Mutating a minibinder against catechol 2,3-dioxygenase

A loop histidine marks this site on catechol 2,3-dioxygenase from Bacteroidota, where it forms hydrogen bonds with a strand of an 84-residue minibinder. All structures and binding effects described here are computed, not measured.

Target sequence: MSDSTTTKQIQGIAPLLQVFDMPVALGFYRDVLGFEIVQASGEGDDVDWVLLKLNGIELMLNTAYEKPNRPAEPDEQRTAAHTDTSLYFGHPDIDMLYSYLLSKGMHLKQPQITGYGWKAIYLLDPDGYQLCFHWSVP

Starting binder: MERKFEGYTIRLAEFKKLSEDLIRAKYFVYDPSGKKYKAILLYNKEIDSAVEAKGGALREIFRDSMARFNSILAAMAEEYEKSQ

Predicted structure:
Amino acid sequence: MSDSTTTKQIQGIAPLLQVFDMPVALGFYRDVLGFEIVQASGEGDDVDWVLLKLNGIELMLNTAYEKPNRPAEPDEQRTAAHTDTSLYFGHPDIDMLYSYLLSKGMHLKQPQITGYGWKAIYLLDPDGYQLCFHWSVP
Amino acid sequence: MERKFEGYTIRLAEFKKLSEDLIRAKYFVYDPSGKKYKAILLYNKEIDSAVEAKGGALREIFRDSMARFNSILAAMAEEYEKSQ
């Protein structure tokens, strides 16, 4: 097999996000966005690591701190550093997603047409990671 | 600066710009008996997205009203910034 065939067998991606507090992060990714926990390092919500899945999309969350050493508040510098990482998701009905997110208590700007011509909405997660949901317009 | 919410008193305790568009604000939230709770808002003005980042007891207390709670926190942060 040629070298180009070898890399074509690379499959999937699962970003690993460093989170301050697993229950807070699950409140966002599982309870608002609908990700399902498919594997975890322990029982309950206050675990060190989870693998999340949604429609074949995989995402991992890992605590930045072991539970006994977790600071009382999220770290400012870590939060700020996370903001230069963005996750882009597709959703075929951005207007419906926007209405849903509002109904779940999210604070966000109404859908906008981006510079690349797609409709998009943007969210900030509790740890400073930025999410975009977008789709081409007809 | 203070706001009332569901019988609680919310007071802005700390305001920081972590970058040009990113605000992190701390609030003390007092129940009617004077018990103090803390909330941390993370707010990106460019994308107009705000989220409570600390969690804990307030998330359970305001479980059915977190949307309104977060909106009040964001409004307080904007008001404070404009006054600077």

That histidine is the target's H107. The binder's fifth strand runs past it and the target's L123, L124 and P126, while basic side chains on other strands face the target's E73 and E76. Each variant carries binder mutations and is compared with its parent, the best design so far.

1. What do E52A and A53E do in the fifth strand? Result: The variant ranks lower. Position 52 gives up only a marginal contact with the target's V24, but A53 rests against the target's P126, which glutamate merely grazes. A charge probably suits this nonpolar patch poorly, though the mutations are not tested separately.

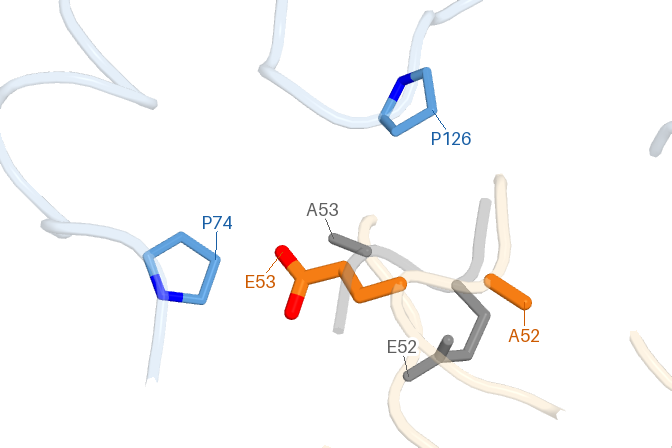
A53E and E52A near the target's P74 and P126, with old side chains gray, new ones orange and target residues blue. In every panel, a dashed line is a polar contact in that particular model; the description keeps to bonds found in a majority of the models.

2. How do L42Y, A50I and K54R fare together? Result: Predicted affinity is far lower, and the binder cannot be placed reliably. In the parent, L42 lies against the target's T79 and L124, A50 pairs backbones with the target's H107, and K54 makes little contact. Extra bulk at 42 or 50 may crowd these close approaches.

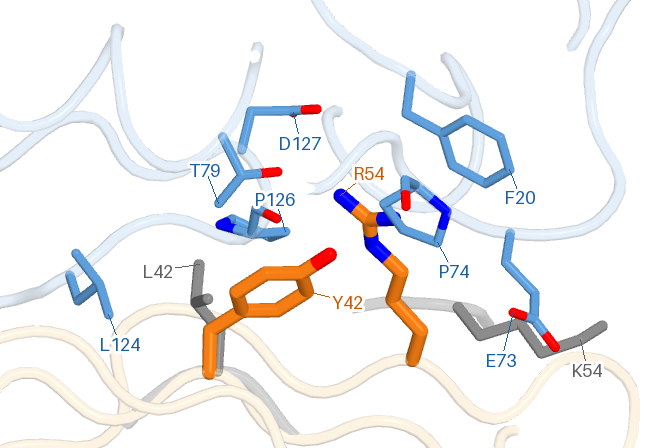
K54R and L42Y laid onto the parent's pose, near the target's F20, T79 and L124.

3. What follows from D48N, A53T and K54R? Result: The set is expected to reduce affinity. N48 keeps the backbone bond to the target's K109 but loses the hydrogen bonds D48 makes with the target's H107 and L108. T53 adds contact with the target's P74, while R54 finds no lasting partner. A looser fifth strand may outweigh the added packing.

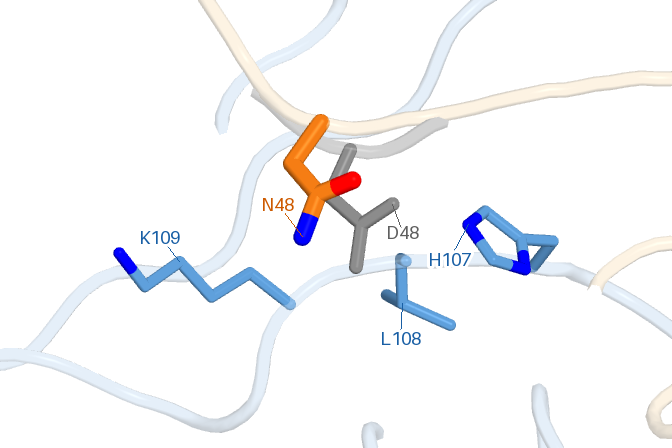
D48N beside the target's H107, L108 and K109.

4. What happens with the loop mutations L18I and I47F? Result: This variant ranks far lower and has no dependable binding pose. The parent's L18 touches the target's E76, T79 and A80, and I47 meets the target's Y122. Both replacements remain hydrophobic, which suggests a problem of shape at one or both positions.

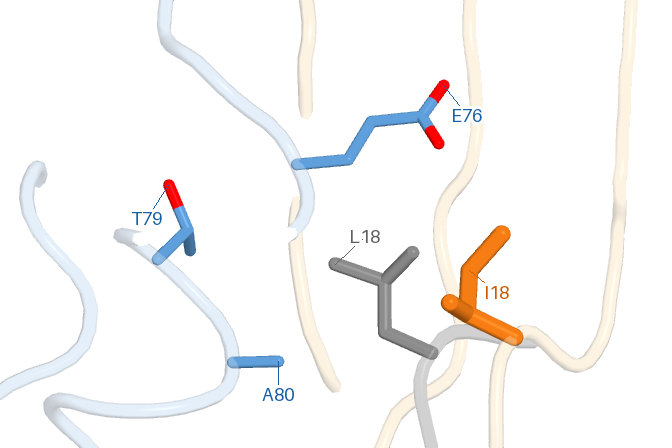
L18I laid onto the parent's pose, by the target's E76, T79 and A80.

5. What does A67V do in the second helix? Result: Predicted affinity is lower. Valine keeps alanine's contact with the target's G105 and also reaches its L102. Elsewhere, K38 loses a salt bridge to the target's E73, and E46 a backbone bond to the target's K109. The branched side chain may shift how the binder sits.

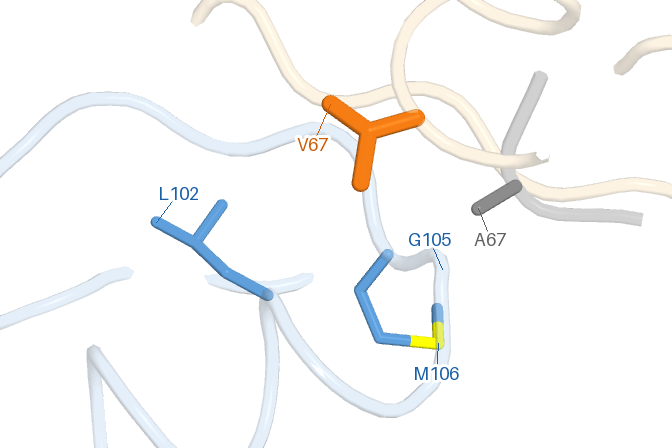
A67V beside the target's L102, G105 and M106.

6. How does the binder respond to K26L, L42I and S49L? Result: It ranks far lower, with no trustworthy placement on the target. K26L removes the charge that pairs with the target's E73, and L42I moves a branch point beside the target's T79 and L124. S49L puts bulk where serine hydrogen-bonds to the backbone of that same L124. Any of these could contribute.

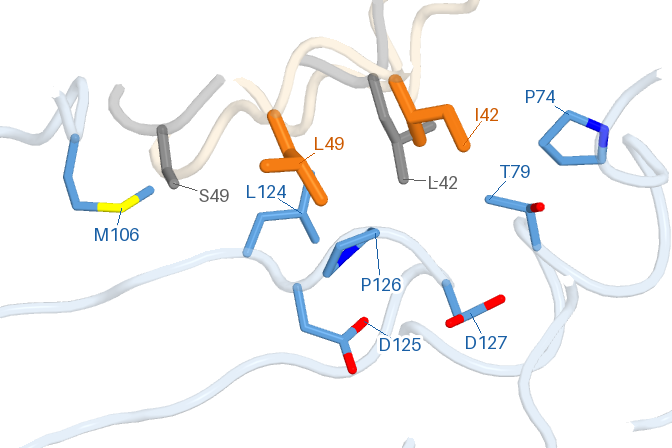
S49L and L42I laid onto the parent's pose, near the target's T79, M106 and L124.

7. What about L42R, I47V and V51L? Result: They are expected to reduce affinity sharply, and the pose becomes uncertain. Arginine brings charge to leucine's place against the target's T79 and L124, a plausible cost. However, the side chain meeting the target's Y122 also shrinks, and the one on its P126 grows, so the cause is unresolved.

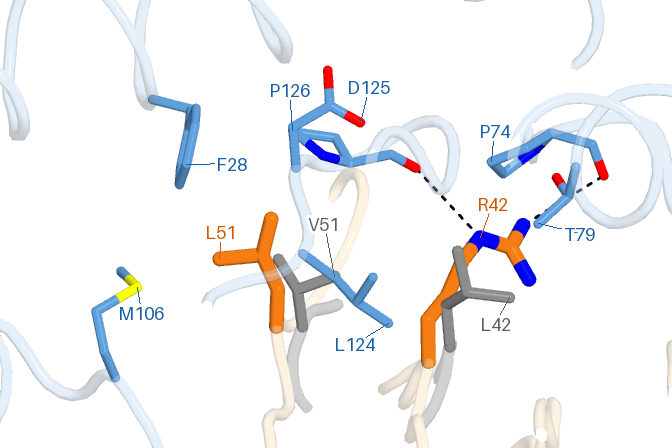
L42R and V51L with the target's T79, L124 and P126.

8. And if L42R comes with A50V and E52L? Result: Predicted affinity is far lower, with no reliable pose. Valine adds bulk where A50 pairs with the target's H107, while E52 has little contact to lose. Every variant replacing L42 falls steeply, hinting that leucine fits there, although none changes it alone.

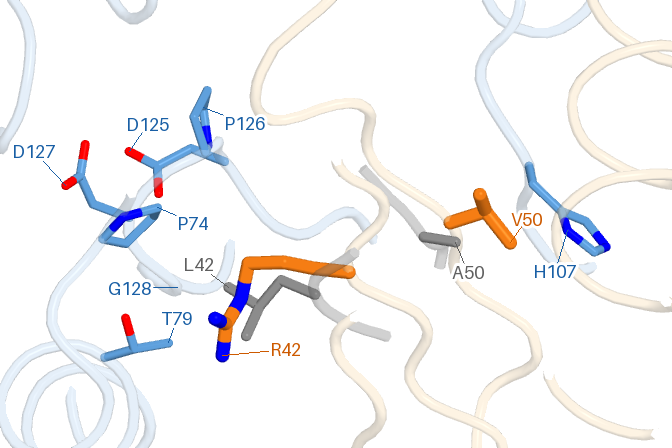
L42R and A50V with the target's T79, H107 and P126.

9. What is the effect of L22V in the third strand? Result: The variant ranks lower. Leucine only brushes the target's A80, T83 and L124, whereas valine settles against T83. Meanwhile, E46, D48 and R59 lose hydrogen bonds to the target's backbone, which may offset that local gain.

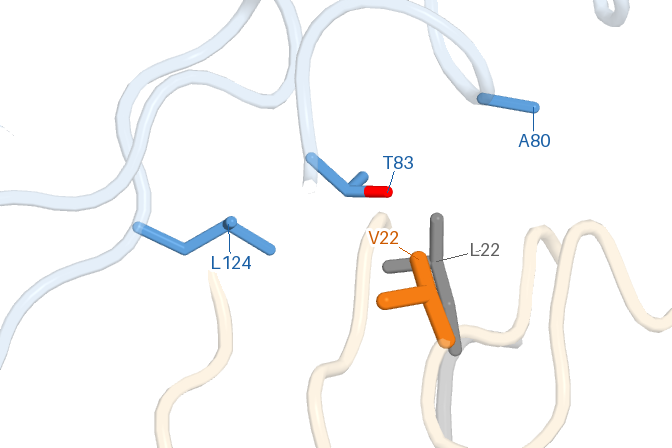
L22V near the target's A80, T83 and L124.

10. What does G55S do in the loop after the fifth strand? Result: It is expected to enhance affinity, and this variant becomes the parent. Glycine skims the target's V24, and serine makes no persistent contact, so direct interactions do not explain the gain. Serine may restrict the loop's flexibility. Elsewhere, L22 now meets the target's T79, and N44 the target's L124.

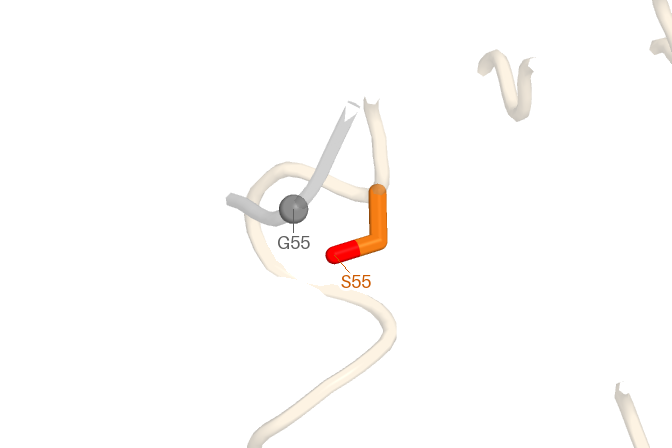
G55S with the old binder laid onto the new pose and no target residue close enough to draw.

11. How do S19T and S49A fare? Result: Predicted affinity is higher, and both mutations are carried forward. In its loop, T19 reaches the target's A80, where serine has no stable contact. A49 stays against the target's L123 but gives up serine's packing and hydrogen bond with the target's L124. That bond appears dispensable, though either mutation could supply the gain.

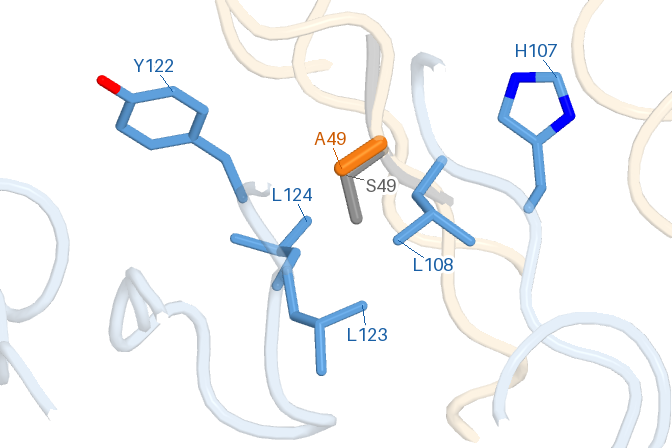
S49A among the target's H107, L108, L123 and L124.

12. What comes of K4E, F28E and A53F? Result: The variant ranks higher and becomes the parent. Where A53 touches only the target's P74, phenylalanine spreads across the target's F20, V24, P74 and P126. An aromatic ring suits this nonpolar patch and is the likeliest explanation. Binder positions 4 and 28 make no lasting target contact before or after, but their effects cannot be separated out.

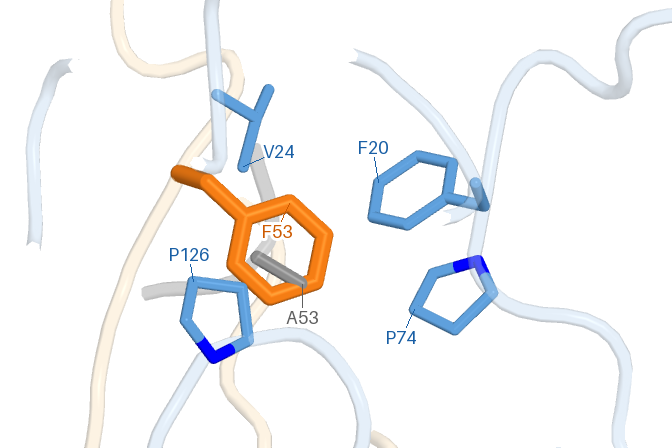
A53F with the target's F20, V24, P74 and P126.

13. What happens with I40L and M66A? Result: The pair is expected to reduce affinity greatly. In the fourth strand, L40 lies against the target's E73 and P74, where isoleucine makes little contact, but R24 loses its salt bridge to that glutamate. In the second helix, alanine scarcely reaches the target's G105, which methionine covers. Either loss could matter.

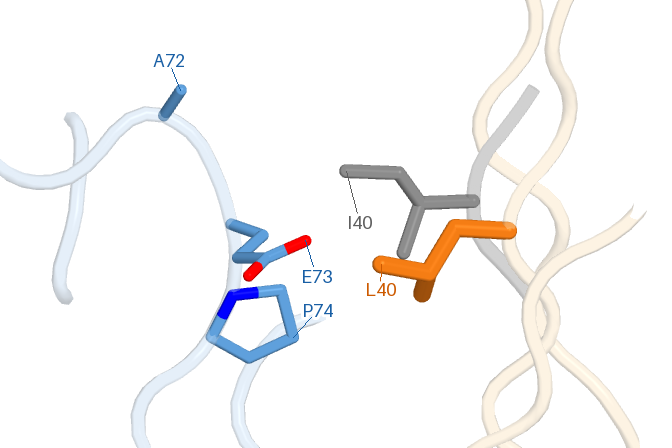
I40L beside the target's A72, E73 and P74.

14. How does a variant with D21N, M66A and A74V compare? Result: It ranks far lower. Binder position 21 has no steady partner either way, and position 74 keeps touching the target's H107. The clearest local change is weaker packing against the target's G105, which points tentatively to M66A.

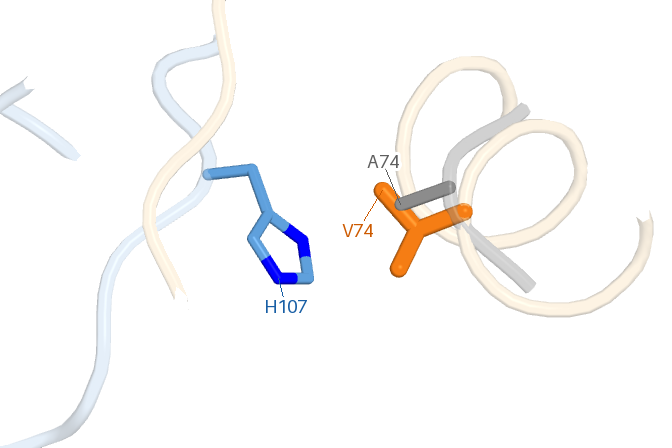
A74V next to the target's H107.

15. What if R59K accompanies M66A? Result: Predicted affinity is much lower. Position 59, in the first helix, keeps its charge and has no stable target contact in either design. Alanine at 66 again falls short of the target's G105, making it the more likely cause.

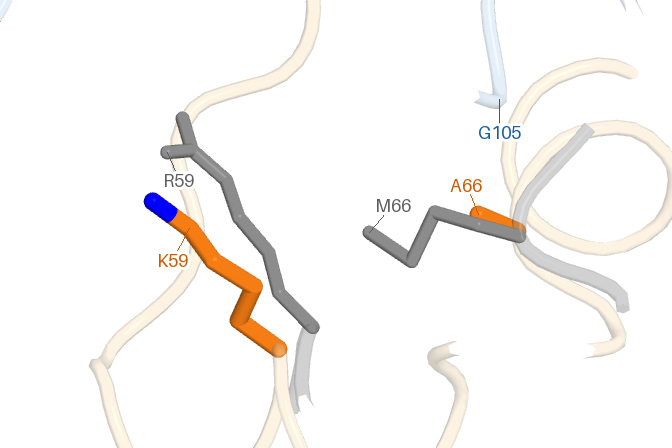
M66A and R59K with the target's G105.

16. What do R24Y, M66L and A74V do together? Result: The variant ranks far lower. Positions 66 and 74 still touch the target's G105 and H107, respectively. Y24 hydrogen-bonds to the target's E73 and rests on its P74, but cannot reproduce arginine's salt bridges to the target's E73 and E76. The lost charge may be costly, although leucine may also be an imperfect substitute for methionine.

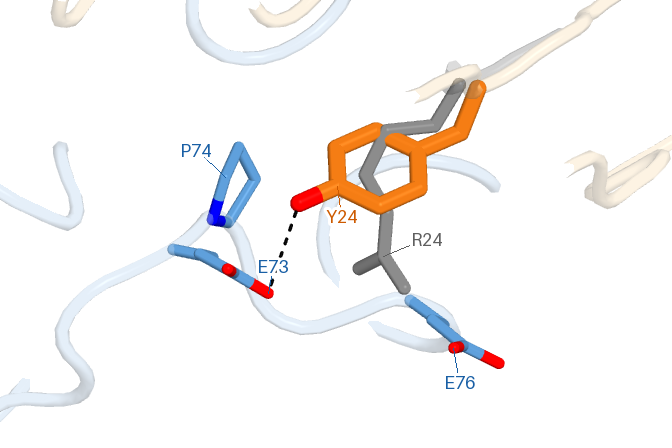
R24Y facing the target's E73, P74 and E76.

17. How about K16L and R24N, on the second and third strands? Result: They are expected to reduce affinity by a wide margin. L16 still touches the target's E76 but lacks lysine's salt bridge, and the short N24 retains none of arginine's contacts. This acidic stretch seems to need positive partners as well as packing.

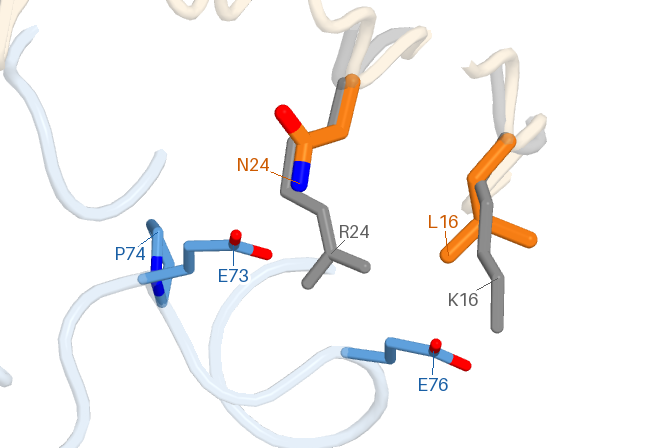
R24N and K16L with the target's E73, P74 and E76.

18. What does M66A do alone? Result: Predicted affinity is far lower. Contact with the target's G105 nearly vanishes, A67 leaves the target's L102, and K54 loses a salt bridge to the target's D21. Glycine has no side chain, so covering it probably takes a long partner such as methionine. This mutation could by itself account for the drop in the other variants carrying it.

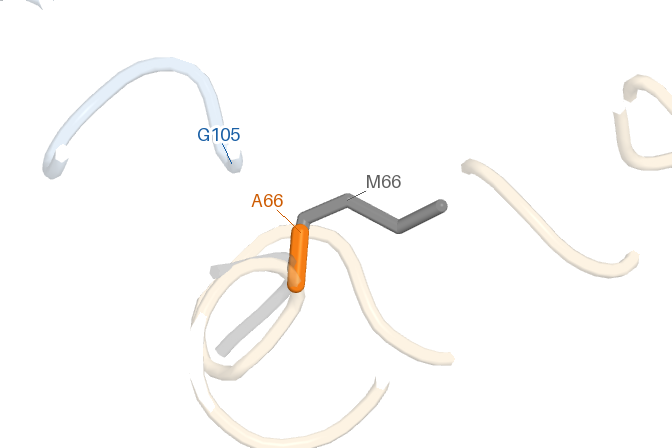
M66A opposite the target's G105.

19. What if D64G and A74V join M66A? Result: The variant ranks far lower. Loop position 64 has no lasting target contact before or after, and V74 keeps alanine's contact with the target's H107. Neither appears to make up for the packing that M66A loses at the target's G105.

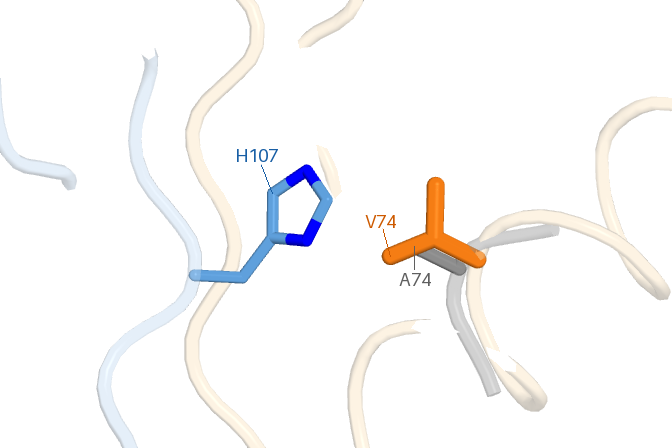
A74V alongside the target's H107.

The best design is variant 12, which carries K4E, S19T, F28E, S49A, A53F and G55S. It ranks far higher than the start, and its interface is predicted with confidence.

Final binder: MEREFEGYTIRLAEFKKLTEDLIRAKYEVYDPSGKKYKAILLYNKEIDAAVEFKSGALREIFRDSMARFNSILAAMAEEYEKSQ

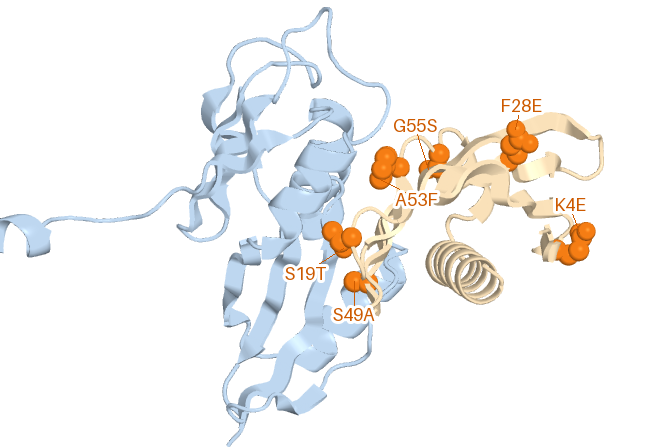
The whole final complex, with the target pale blue, the binder pale orange and side chains that differ from the start as orange spheres.

What does this target want from a binder? The predictions favor long, positive side chains at binder positions 16, 24 and 26, facing the target's E73 and E76. They favor a strand that pairs with the backbone of the target's H107 and K109, with aspartate at 48 and small residues at 49 and 50. For packing, they favor leucine at 18 and 42 around the target's T79, an aromatic ring at 53 on the patch around the target's P126, and methionine at 66 over the target's G105. Serine is preferred to glycine at 55, despite making no steady contact.

The clearest thing to avoid is shortening M66 to alanine, and valine at 22 or 67 also lowers predicted affinity. Combined mutations argue, less directly, against removing the positive charges, replacing L42, enlarging positions 49 and 50, or placing an acid at 53.